A lone tryptophan marks this site on a DUF4411 family protein from Enterococcus. It sits in a helix, among tyrosine, methionine and leucine side chains, with lysine-bearing loops alongside. The binder is a 64-residue minibinder with two helices joined by a loop.

Target: MNNDVEKFLIDSNAFITPHRNYYQFSFAPTFWELLNQYCSSGKIMTLDMVMGELCREKEDEKKDDMQIWLESSFTGIPVSSKTQDVLTNYAIVMNHLQIDDKYLEDAAREWSDVKVADPWLIAVAKTYGYTIVSFEKRMSISSRNPTKRAKIPNICDDFGIKYCNLFDMMKVLKFRM

Starting binder: MKREELEERIKEIEKNMKKTEEIFKKILEEFDLTEEESELAKAVLRELRRELERQKRELIEMMR

In silico complex, binder last:
Amino acid sequence: MNNDVEKFLIDSNAFITPHRNYYQFSFAPTFWELLNQYCSSGKIMTLDMVMGELCREKEDEKKDDMQIWLESSFTGIPVSSKTQDVLTNYAIVMNHLQIDDKYLEDAAREWSDVKVADPWLIAVAKTYGYTIVSFEKRMSISSRNPTKRAKIPNICDDFGIKYCNLFDMMKVLKFRM
Amino acid sequence: MKREELEERIKEIEKNMKKTEEIFKKILEEFDLTEEESELAKAVLRELRRELERQKRELIEMMR
């Protein structure tokens, strides 16, 4: 009603997938310029854990051009996963997976490593009202047909969190290339 | 609310409390946290435990 400003939360695949498949730096620099501008202006949010994973310590000669760009040119400031409200919401998400009968123990176990970003992305989006960007597809699940895999769209639906894919985000933000 | 329903909700709260403690144990043991971050996680756990215990006490009072 009175809060229509939409902010998007991206994961590592929002960098990796376009880099690998669609927008190499050599011929599509505008995609990366726009991504940087929106991350810097706070329309597209990143998570500290995701950025840490993408910039994992490597010898300089082993870094690809995306990692070099992230370290030299990217100006987005990641959202911290270690705040009171995010930690609280992370616990809520993980308890939900343990208790809700649409999810088998395997699904909860898959996300139980604290270094897995997916439940942290949901906790951050729940905390701040962000739309999660993911290519994952919603599974048809129920208490009678439960899943062994936690998928971001299904968990988002459980908490009323918005989600879309990368191209949906680009359309909303009017990426003009 | 019937007594059986109250008892069932108390068991749910106790299960949630146990799971919350397990989650924070993993955060404290498996993340490479700074001292400040560790103290924040412990404070969040204390607040969550306090709130769940408060909810449990309210249900117990309703059964009397």

All structures and outcomes here come from computation, and none has been checked by experiment. Each design is made from, and compared with, the best one so far, called the reference.

## Position 8

Replacing Glu8 with Lys in the binder's first helix gives a predicted gain. Neither side chain makes steady contact with the target. Elsewhere, binder Ile27 picks up target Leu87 while binder Leu40 lets go of it, which hardly explains the result. Lys8 is carried forward.

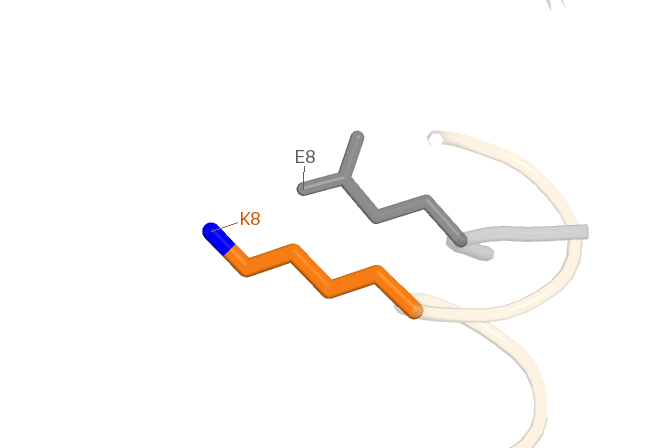
Glu8 to Lys, with no target residue near enough to draw; close-ups show the old side chain in gray, the new one in orange and target residues in blue. Here and below, any dashes link polar atoms that lie close in one sampled model; the description keeps to bonds found in a majority of the models.

## Position 24

With Phe24 to Lys, also in the first helix, the modelled interaction gets much weaker. The ring lies against target Ala91 in the reference, whereas the lysine design cannot be placed reliably. A charged, flexible chain is probably a poor cover for this nonpolar spot.

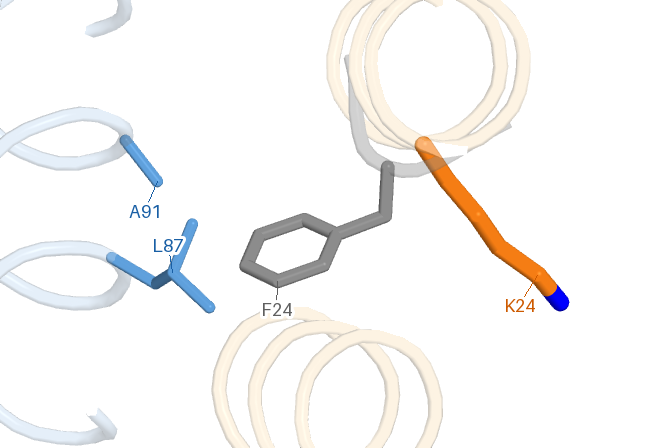
Phe24 to Lys, with target Leu87 and Ala91.

## Position 30

Glu30 to Tyr, at the end of the first helix, is disfavored by the calculation. The glutamate touches target Val114, hydrogen-bonds through its backbone to target Lys115, and sits near the like charge of target Asp113. Tyrosine removes that repulsion but keeps only the Val114 contact, and binder Phe31 loses Lys115 too. Loosening the hold on this target loop may cost more than relieving the charges returns.

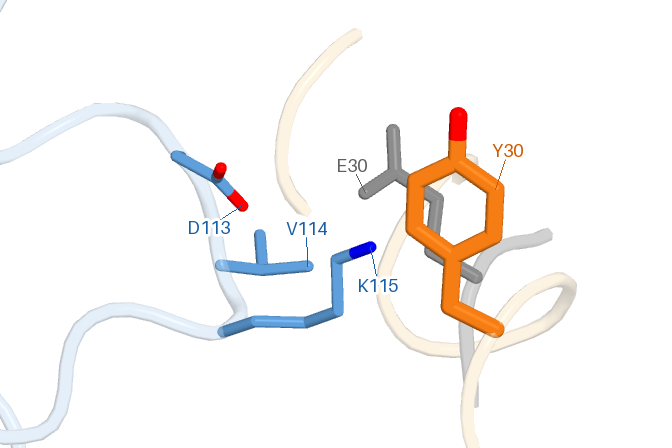
Glu30 to Tyr, with target Asp113, Val114 and Lys115.

## Positions 24 and 27

Phe24 to Met together with Ile27 to Thr produces a large predicted loss. In the reference, Phe24 meets target Ala91, and Ile27, a helical turn away, nestles among target Leu87, Tyr90, Val114 and Trp120. The new design has no dependable placement. Losing a ring and putting a hydroxyl in a nonpolar cluster could each do harm, and this design cannot separate them.

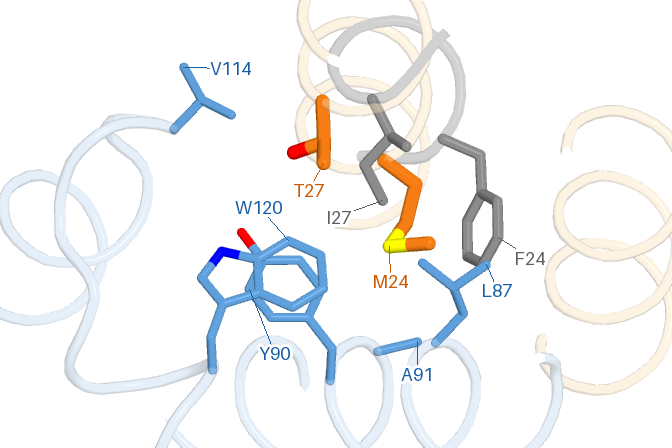
Phe24 to Met and Ile27 to Thr, with target Leu87, Tyr90, Ala91, Val114 and Trp120.

## Position 23

Changing Ile23 to Leu in the first helix increases predicted affinity. Both isomers rest against target Tyr90 and Met94, while binder Lys19 and Leu40 lose contact with target Gln98 and Gln84, respectively. The contacts offer no clear reason for the gain, though leucine may fit this surface a little differently. This design becomes the reference.

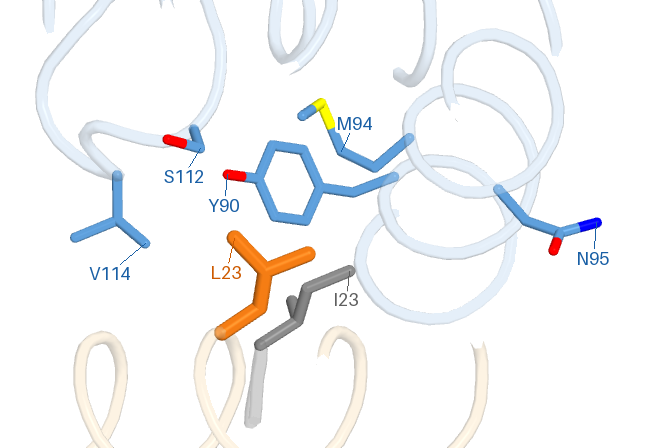
Ile23 to Leu, with target Tyr90, Met94, Asn95, Ser112 and Val114.

## Position 31

Phe31 to Trp, in the binder's loop, makes a far poorer predicted binder. Phenylalanine fits among target Met49, Lys82, Val114, Lys115 and Trp120; tryptophan no longer reaches Lys115 or Trp120. Binder Ile27 also parts from target Leu87, and binder Glu30 from Val114. The larger ring seems unable to seat as deeply, unsettling its neighbors.

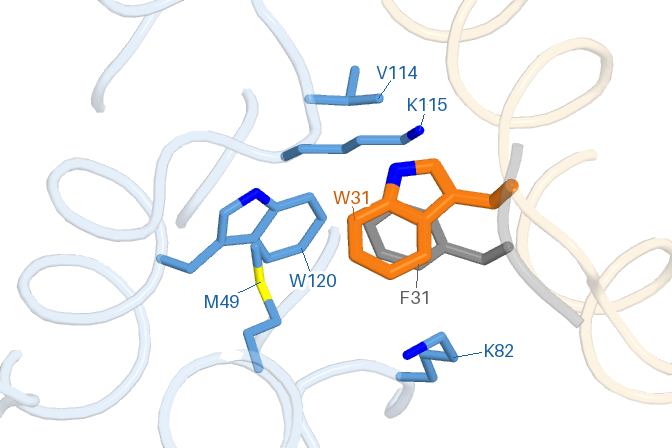
Phe31 to Trp, with target Met49, Lys82, Val114, Lys115 and Trp120.

## Position 40

The calculation favors Leu40 to Ile, in the second helix. The side chain's contact shifts from target Thr83 to Gln84. Isoleucine branches closer to the backbone, which may suit the start of this target helix, although so small a shift is thin evidence. Ile40 joins Lys8 and Leu23 in the reference.

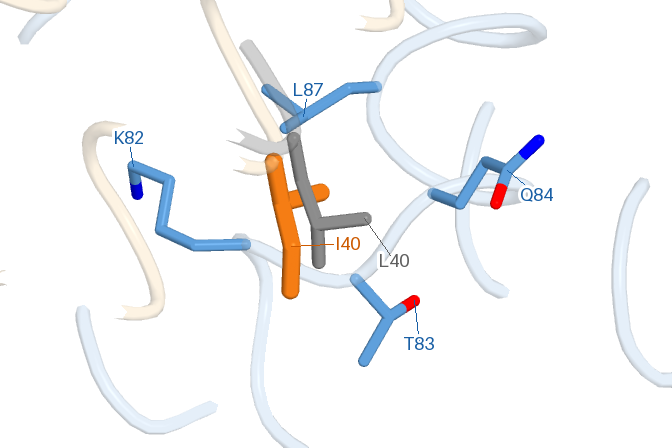
Leu40 to Ile, with target Lys82, Thr83, Gln84 and Leu87.

## Positions 23 and 31

When Leu23 to Tyr is paired with Phe31 to Lys, predicted affinity decreases sharply. The binder adopts a different pose. Leu23 lies against target Tyr90, Met94 and Val114, but Tyr23 moves to target Gln98, Arg109 and Ser112, hydrogen-bonding to Ser112 and the backbone of Ala108 and Arg109. Lys31 finds no lasting partner, leaving Phe31's pocket by target Trp120 behind. The new hydrogen bonds apparently cannot make up for the lost nonpolar contacts, though neither replacement can be blamed alone.

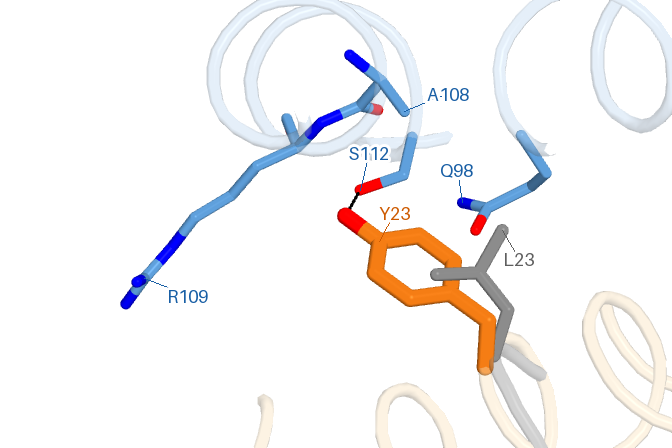
Leu23 to Tyr, with the old binder laid onto the new pose and target Gln98, Ala108, Arg109 and Ser112 drawn.

## Position 12

Glu12 to Gln, in the first helix, leaves the modelled interaction essentially unchanged. The glutamate has no steady partner, and the neutral glutamine touches target Ile99. A contact at the rim evidently need not add much, and the reference keeps Glu12.

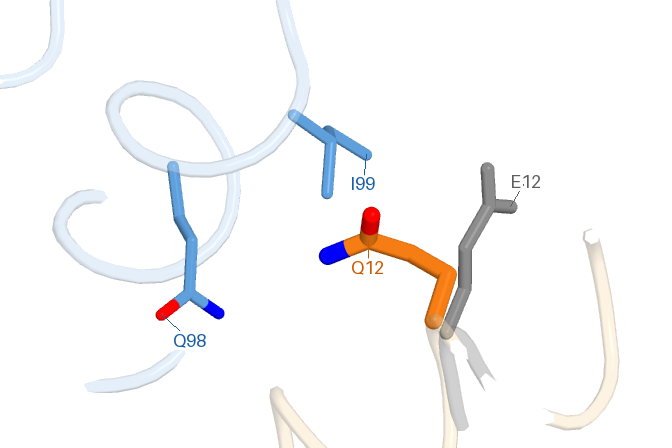
Glu12 to Gln, with target Gln98 and Ile99.

## Position 27

A large predicted loss follows Ile27 to Ser. Isoleucine fills the space between target Tyr90, Val114 and Trp120, and with serine the binder's position becomes uncertain. A small polar side chain probably leaves this hydrophobic hollow unfilled, which would also fit the earlier design containing Thr27.

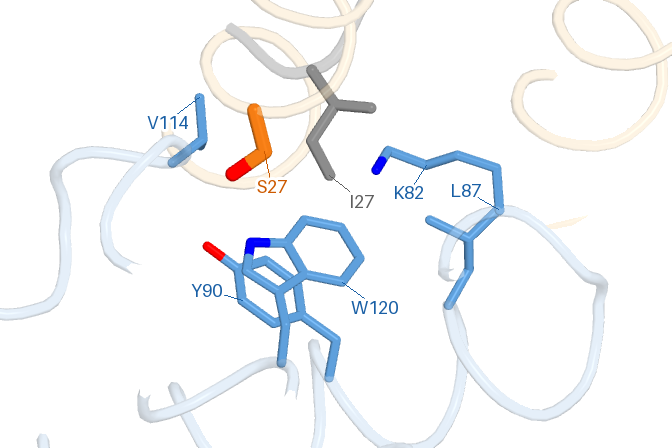
Ile27 to Ser, laid onto the earlier design's pose, with target Lys82, Leu87, Tyr90, Val114 and Trp120.

## Position 24 again

Phe24 to Ala is strongly disfavored by the calculation. The ring spans target Leu87 and Ala91 in the current reference, and without it no reliable arrangement emerges. Alanine is uncharged and suits a helix, so lysine's charge is unlikely to be the whole story here. The shared problem appears to be loss of the broad nonpolar ring.

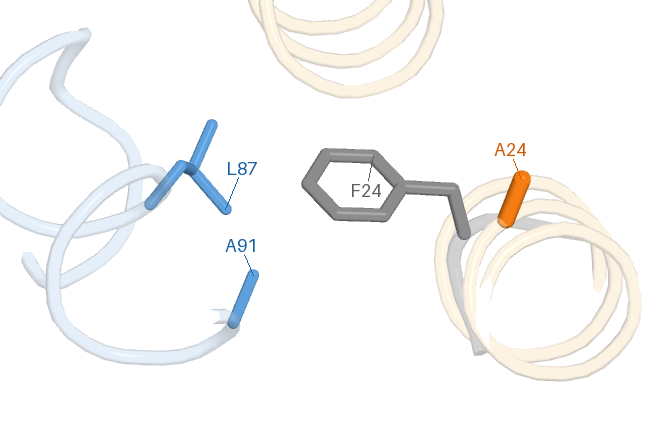
Phe24 to Ala, with target Leu87 and Ala91.

## Positions 19 and 23

Lys19 to Met combined with Leu23 to Val yields a better predicted binder. Lys19 only grazes target Gln98, whereas Met19 settles against target Met94, Gln98 and Ser112. Val23 keeps target Tyr90 and gains Ser112, giving up Met94 and Val114. Along the first helix, binder Glu12 and Lys15 now reach target Ile99 and Gln98, and the hydrogen bond to target Asn95 passes from binder Asn16 to Thr20. Binder Glu30 loses its backbone bond to target Lys115.

Methionine may be taking over surface that the shorter valine vacates, but the credit belongs to the pair. Both replacements enter the reference.

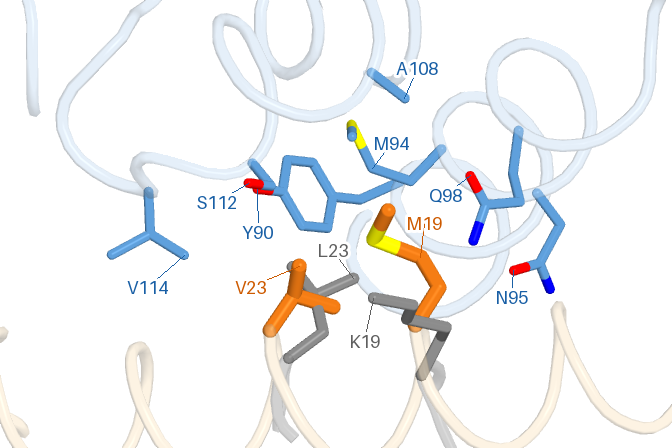
Lys19 to Met and Leu23 to Val, with target Tyr90, Met94, Asn95, Gln98, Ala108, Ser112 and Val114.

## Position 40 again

The modelled interaction gets weaker with Ile40 to Tyr. The ring keeps isoleucine's contact with target Gln84 and adds Thr83, but the first helix changes partners. Its gains include a salt bridge from Lys15 to target Glu105; its losses include hydrogen bonds from Thr20 to target Asn95 and from Lys26 to the backbone of target Ser112. The bulkier residue may nudge the whole binder into a less suitable position.

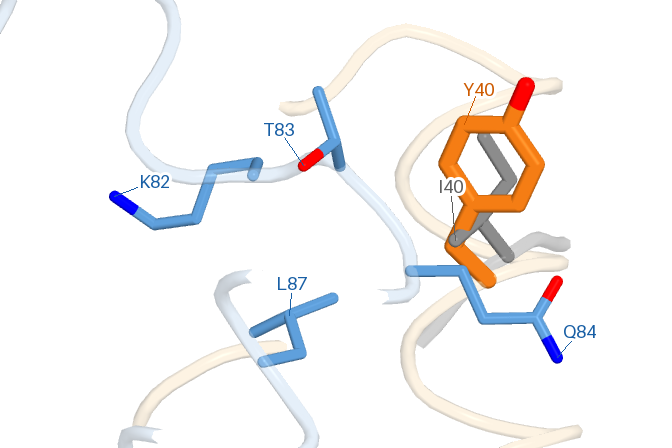
Ile40 to Tyr, with target Lys82, Thr83, Gln84 and Leu87.

## Position 22

Predicted affinity holds about level after Glu22 to Tyr. Either side chain merely brushes target Ser112, so the ring probably has little to bury. Binder Val23 gains target Val114, while binder Lys26 loses its bond to the Ser112 backbone. Glu22 stays.

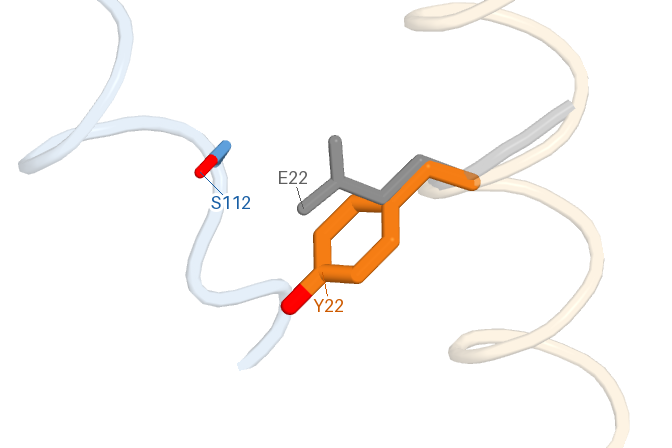
Glu22 to Tyr, with target Ser112.

## Position 37

Glu37 to Gln, in the second helix, brings no clear predicted gain or loss. Both residues lie against target Lys82, and binder Ile27 regains target Leu87. The negative charge seems to contribute little despite the nearby lysine, and the reference keeps Glu37.

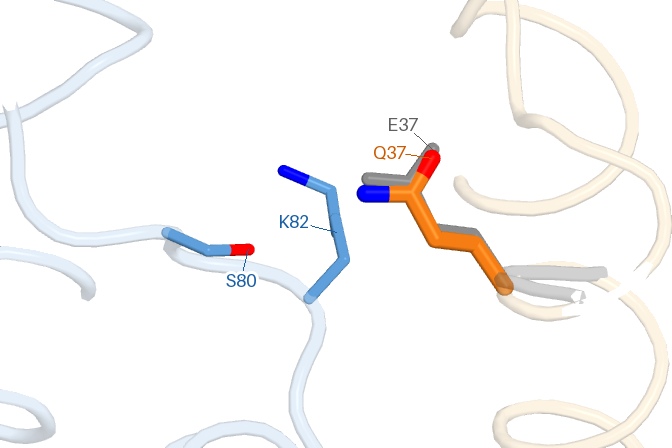
Glu37 to Gln, with target Ser80 and Lys82.

## What the target wants

The best design carries Glu8 to Lys, Lys19 to Met, Ile23 to Val and Leu40 to Ile. It is a far better predicted binder than the start, and its interface is modelled with confidence.

Final binder: MKREELEKRIKEIEKNMKMTEEVFKKILEEFDLTEEESEIAKAVLRELRRELERQKRELIEMMR

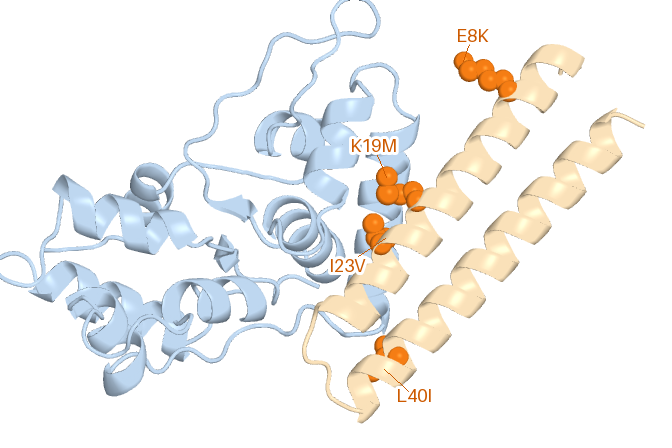
The final complex, with the target in pale blue, the binder in pale orange and side chains that differ from the start as orange spheres.

The predictions favor a closely fitted nonpolar core on the binder: phenylalanine at 24 against target Leu87, isoleucine at 27 among target Tyr90, Val114 and Trp120, and phenylalanine at 31 by target Met49 and Trp120. Around it, they favor methionine at 19 paired with valine at 23, covering target Met94 and Tyr90, and isoleucine at 40 against target Gln84. Lysine at 8 is also favored, for no evident reason.

They disfavor a small or charged residue at 24, a small polar one at 27, tryptophan at 31, and tyrosine at 30 or 40. The replacements tried at rim positions 12, 22 and 37 make little computed difference. Above all, the predictions favor side chains sized to the hydrophobic surface running from target Trp120 to Met94, and extra bulk or new polar contacts do not appear to substitute for that fit.